Q: How does a small protein grip a surface where greasy methionine and leucine side chains lie among charged ones, across both helix and strand? That is the problem at this site on a bacterial putative restriction endonuclease domain-containing protein.

The target is: MGRSLKETVLTEEKSYTIADIYAMADGEHAELIDGQIYAMSPPSFTHQKISRELFFHIVSYIKKNGGNCEVLAAPFAVFLNNDEKNYLEPDISVICDTSKLDEQGCHGAPDWIIEIVSPSSRSRDYMKKMLKYGTAGVREYWIVDPEKRQVTVYGFEKETMEQYAFGEEICVGIFADLSICLL

The starting minibinder is: QKKKSKAKIVLSLSKKKLKVILPDGEEVDLSKEFESVFDDDDLSEDEKEEKIQEILDAAFDLLKQ

A: It has to cover the nonpolar groups without burying charges unpaired. All structures and binding outcomes here are computed, not measured. The binder has 65 residues, so any residue numbered above that is the target's.

Q: Glu49, in the binder's second helix, lies against Lys128 and forms a salt bridge with it. Is predicted binding better after E49D?

A: No, it's worse. Asp49 keeps the bridge but loses the packing, and the binder's Lys15 loses its bridge to Glu159. The shorter side chain may reach Lys128 at a cost to the fit elsewhere.

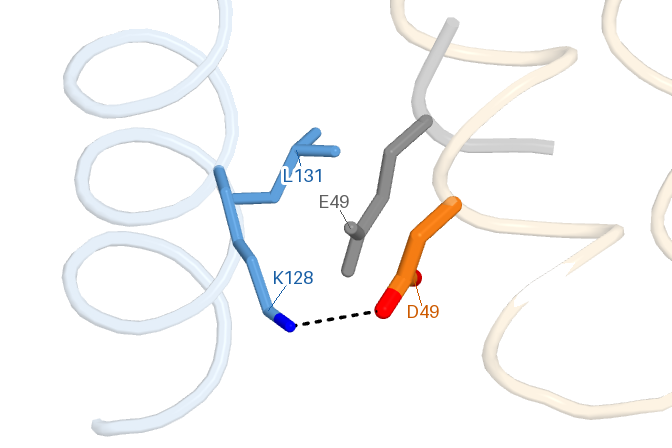
E49D beside Lys128 and Leu131, with the old side chain gray, the new one orange and target residues blue. Throughout, dashed lines are the polar contacts of just the one model drawn; some don't hold up in repeat predictions, and the text doesn't count them.

Q: Does E49R, at that same partner of Lys128, reduce binding?

A: Yes, predicted binding falls sharply, and no reliable pose emerges. Arginine probably repels Lys128 and nearby Arg124. The starting design remains the running best.

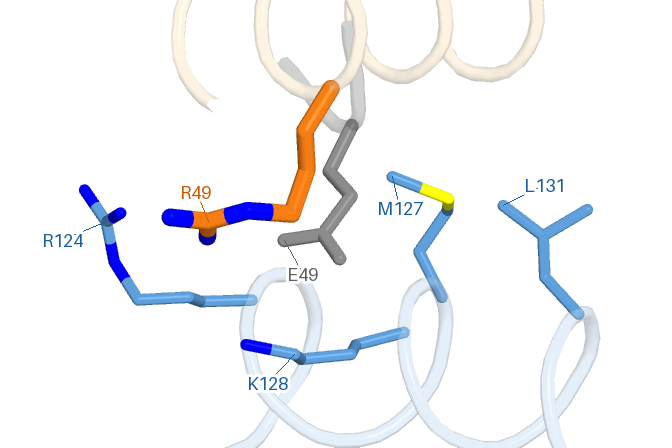
E49R with target Arg124, Met127, Lys128 and Leu131.

Q: Lys17, in the second strand, has no steady target contact. Does K17I improve recognition?

A: Yes, predicted recognition improves, making this variant the running best. Ile17 also stays off the target, so the contacts don't explain the gain.

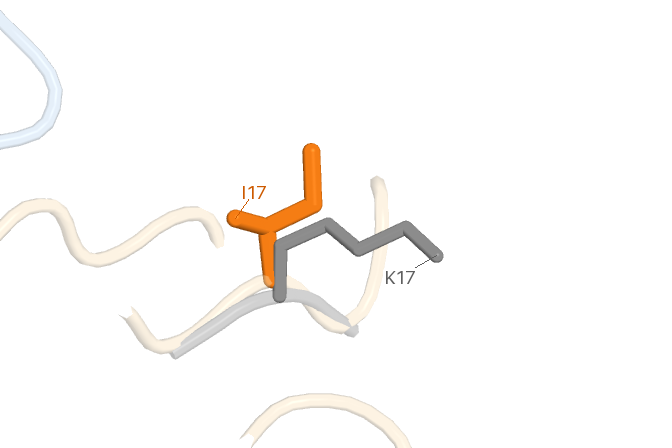
K17I, with no target residue close enough to draw.

Q: Gln1 sits at the binder's tip, off the interface. Is the binder improved by Q1N?

A: It appears not; modelled binding worsens. Asn1 finds no partner either, and Ile52 loses touch with Met127, for no evident reason.

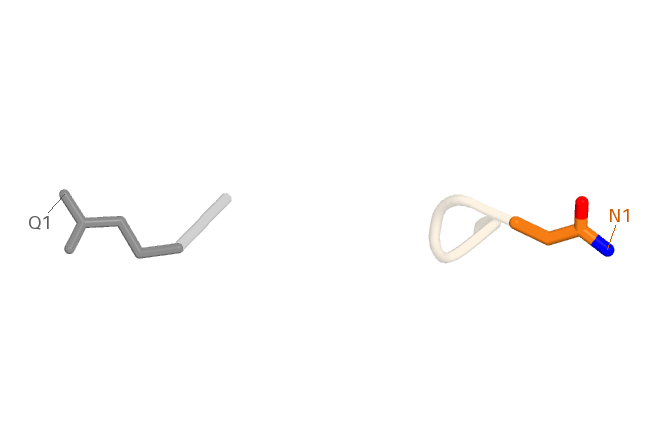
Q1N, with the old binder laid onto the new pose and no target residue nearby.

Q: Loop residue Ser14 and first-helix Val37 lack target contacts, while second-helix Phe60 touches Thr152, Met161 and Gln163. Is binding better after S14K, V37A and F60L?

A: Better, yes, by prediction, and all three carry forward. Leu60 keeps Met161 and Gln163, while Lys14 and Ala37 remain unengaged. Leucine may fit this strand surface more easily, but no single replacement can take the credit.

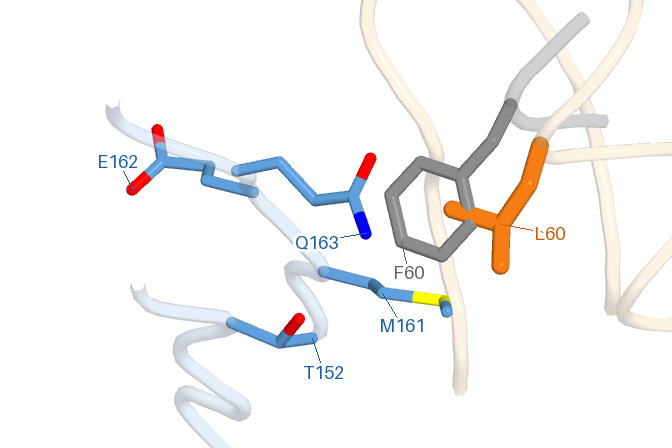
F60L with target Thr152, Met161 and Gln163.

Q: Gln53, in the second helix, rests on Met127. Does Q53K reduce binding?

A: No, predicted binding holds, and the running best stays. Lys53 touches Met127 and Ser123, and Asp46 gains a bridge to Lys128, but Ile52 leaves Met127. These changes may cancel.

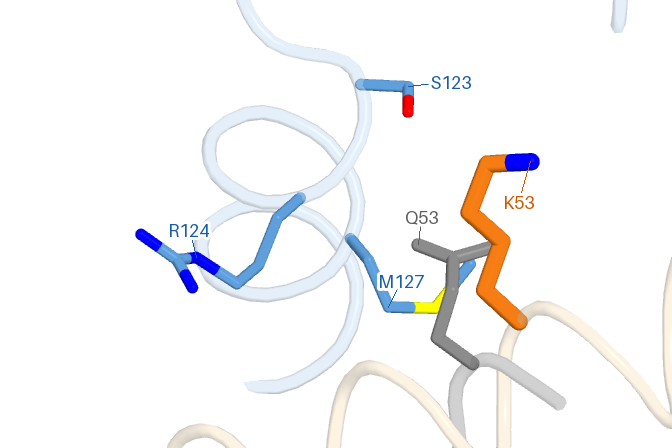
Q53K with target Ser123, Arg124 and Met127.

Q: In the loop, Leu13 nestles among Met130, Leu131, Gly134 and Phe156, and Lys15 pairs with Glu159. First-helix Phe38 touches Leu131. Do L13R, K15R and F38Q improve recognition?

A: No, computed recognition worsens. Arg15 keeps the salt bridge, but Arg13 retains only Leu131 and Gln38 loses contact. Polar side chains probably suit this greasy patch poorly.

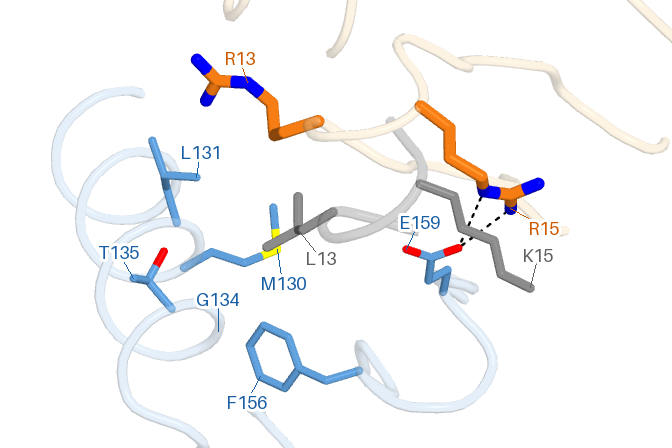
L13R and K15R with target Met130, Leu131, Phe156 and Glu159.

Q: In the first strand, Ile9 and Leu11 form backbone hydrogen bonds with Met161 and Glu159 respectively. Both side chains touch Met161, Leu11 also meets Tyr154, and Ser12 hydrogen-bonds to Glu159. Is the binder improved by I9L, L11N and S12Q?

A: It appears not; predicted binding is far worse, with no trustworthy pose. Losing Leu11's nonpolar surface might undermine the strand pairing, though the replacements can't be separated.

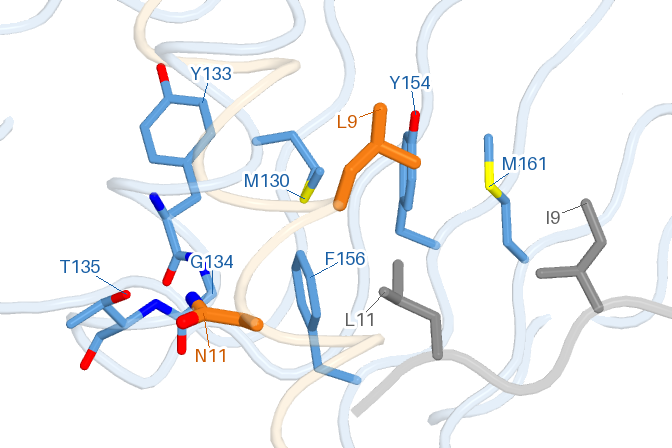
L11N and I9L laid onto the earlier design's pose, near target Met130, Tyr154, Phe156 and Met161.

Q: Lys15 pairs with Glu159, second-helix Ile52 touches Met127, and Leu60 lies on Met161 and Gln163. Is binding better after K15A, I52V and L60E?

A: No, it's predicted to be much worse. Ala15 loses the bridge, while Val52 and Glu60 keep their neighbours. The missing charge pair and a carboxylate pressed against methionine could both be costly.

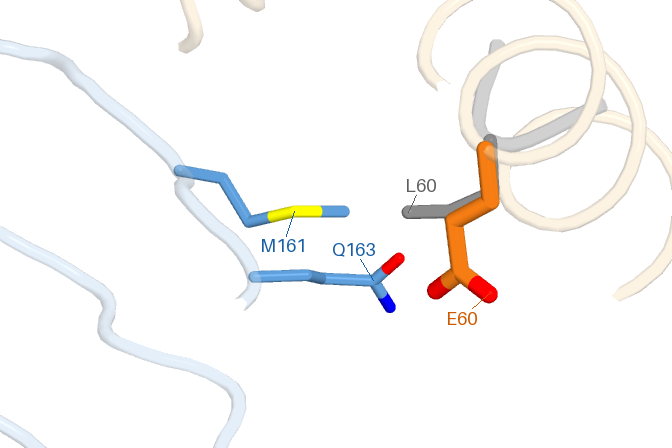
L60E with target Met161 and Gln163.

Q: Ile9 and Leu11 hold the target's strand, and Leu13 covers the patch around Met130. Do I9M, L11V and L13F reduce binding?

A: Yes, modelled binding drops greatly. The backbone bonds survive, but Val11 loses Tyr154 and Met161, and Phe13 loses Gly134 and Phe156. Shape apparently matters even among hydrophobic residues.

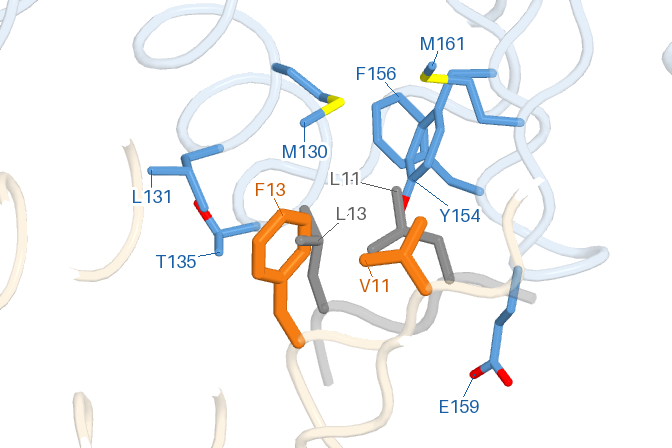
L13F and L11V with target Met130, Leu131, Tyr154, Phe156 and Met161.

Q: Lys2 sits in a loop off the target, Phe38 touches Leu131, and Gln53 touches Met127. Do K2H, F38M and Q53K improve recognition?

A: No; predicted recognition is essentially unaffected. Lys53 keeps Met127, while His2 and Met38 make no steady contact. Phe38's hold on Leu131 seems dispensable here.

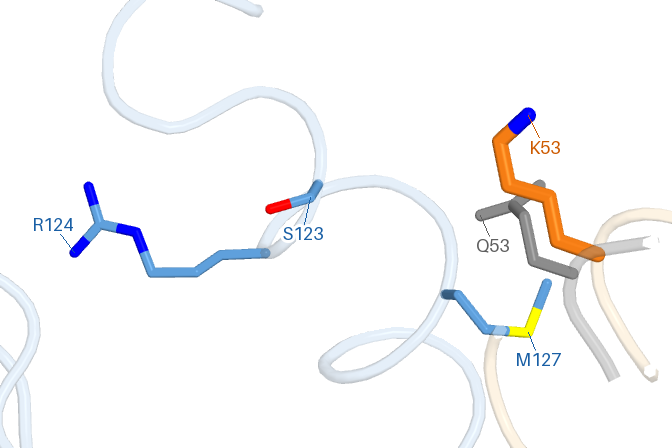
Q53K beside target Ser123, Arg124 and Met127.

Q: Leu43 is a loop residue without a target partner. Is the binder improved by L43M?

A: It appears not; computed binding is about the same. Met43 also has no partner, which may explain the tolerance.

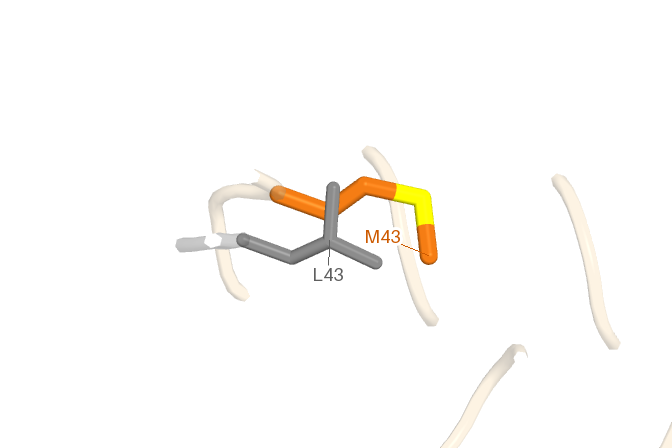
L43M, with no target residue within drawing range.

Q: Leu22, in the second strand, is also off the interface. Is binding better after L22F?

A: Not better; it's predicted to be unchanged. The ring adds no target contact and seems to be accommodated.

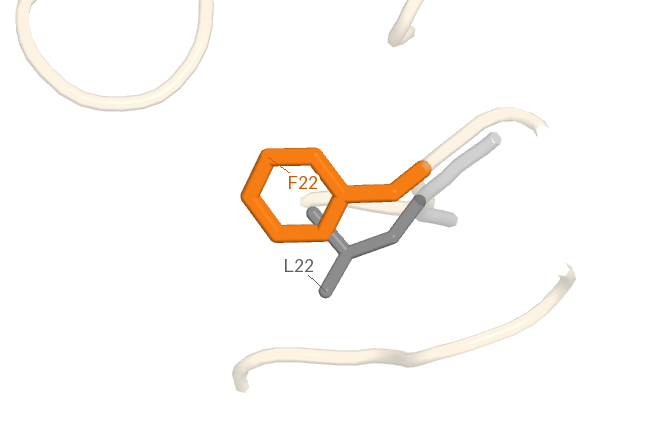
L22F, with no target residue nearby.

Q: Leu13 occupies its nonpolar patch, while Ile52 and Gln53 share Met127. Do L13Y, I52L and Q53M reduce binding?

A: No, predicted binding holds, though the pose shifts. Tyr13 hydrogen-bonds to Tyr126's backbone and touches Met127, Met130 and Leu131. Leu52 keeps Met127, and Met53 adds Ser123 and Tyr126. Losses, including Leu11's contact with Met161, may offset these gains. The running best stays.

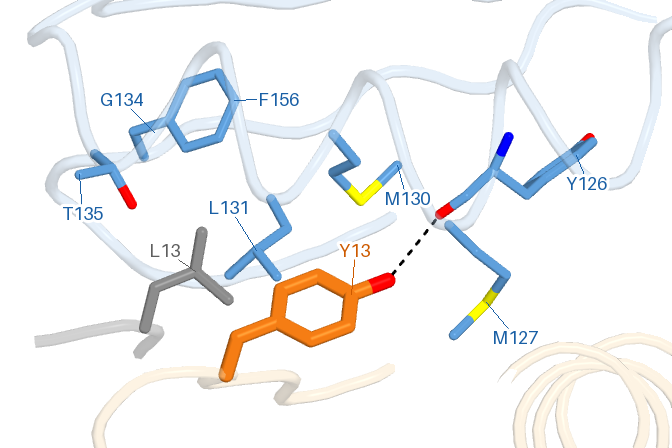
L13Y with target Tyr126, Met127, Met130 and Leu131.

Q: Phe38 touches Leu131. In the second helix, Glu50 bridges to Arg124 and Lys64 grazes Gln163. Do F38A, E50D and K64G improve recognition?

A: No, modelled recognition worsens greatly. Asp50 keeps the bridge and Gly64 still brushes Gln163. Ala38 loses Leu131, but so does the tolerated Met38. Perhaps alanine's small size or glycine's flexibility destabilizes the binder.

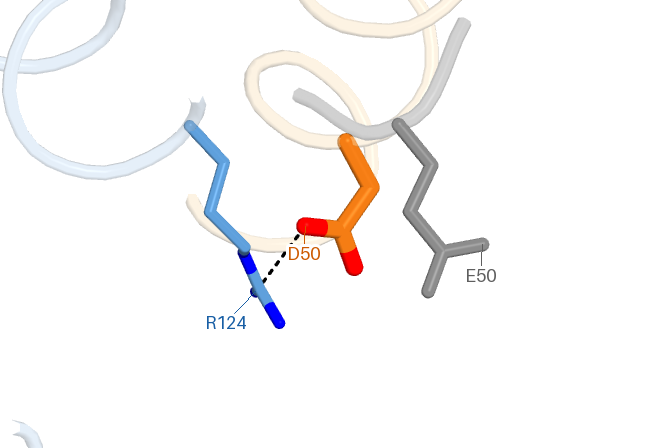
E50D with target Arg124.

Q: Glu45, Ile55 and Leu63, all in the second helix, lack steady target contacts. Is the binder improved by E45Q, I55L and L63A?

A: It appears so; predicted binding improves, and this variant becomes the running best. None of the new residues engages the target, but Lys64 gains a hydrogen bond to Gln163 and Lys15 settles against Glu159. The benefit is probably indirect.

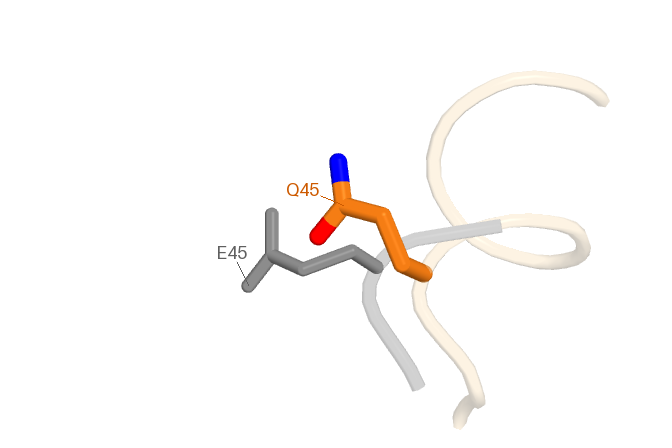
E45Q, with no target residue close enough to show.

Q: Lys14 has no partner, Gln53 touches Met127, and second-helix Leu56 touches Met161. Is binding better after K14S, Q53K and L56M?

A: Not better; the prediction is about level, so these aren't kept. Ser14 stays free, Lys53 adds Ser123, and Met56 adds Met127, Met130 and Tyr154. Glu49 and Ile52 lose Met127, so the packing may simply be redistributed.

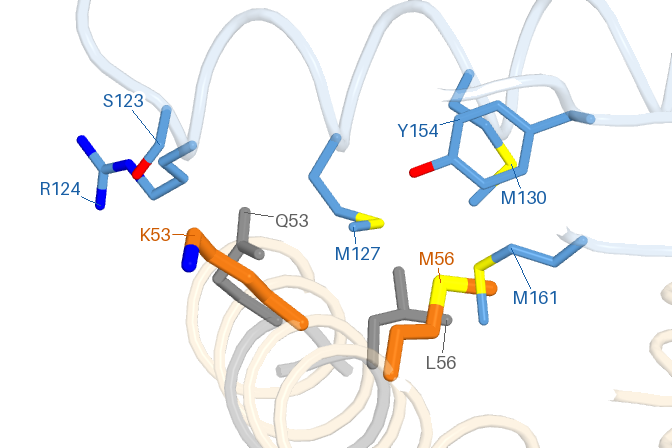
L56M and Q53K with target Ser123, Met127, Met130, Tyr154 and Met161.

Q: Which design is best overall?

A: The one carrying S14K, K17I, V37A, E45Q, I55L, F60L and L63A. It is predicted to bind far better than the start, with a confidently modelled interface.

Its sequence is: QKKKSKAKIVLSLKKKILKVILPDGEEVDLSKEFESAFDDDDLSQDEKEEKIQELLDAALDLAKQ

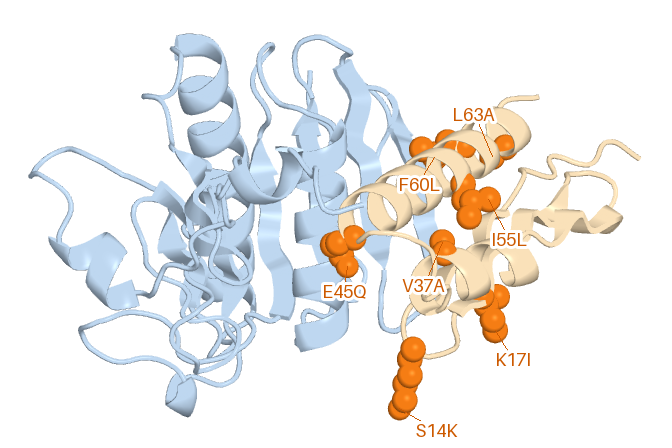
The final complex, with the target pale blue, the binder pale orange and side chains that differ from the start as orange spheres.

Q: What does this target want from a binder?

A: The predictions favor a binder strand paired with the backbone of Glu159 and Met161, with Ile9 and Leu11 covering Met161 and Tyr154. Leu13 suits the patch around Met130, though tyrosine is tolerated in one combination. Along the helix, nonpolar side chains at 52, 56 and 60 cover Met127 and Met161, while position 53 accepts glutamine, lysine or methionine.

Around that core, they favor glutamate at 49 for Lys128 and Arg124, Asp46 for Arg124, Ser12 and Lys15 for Glu159, and Lys64 for Gln163. They disfavor shortening Glu49 or reversing its charge. Combined replacements also caution against charges at 13 or 60, a smaller or polar residue at 11, and alanine at 38 alongside glycine at 64. Positions off the interface deserve attention too, since most of the retained replacements lie there.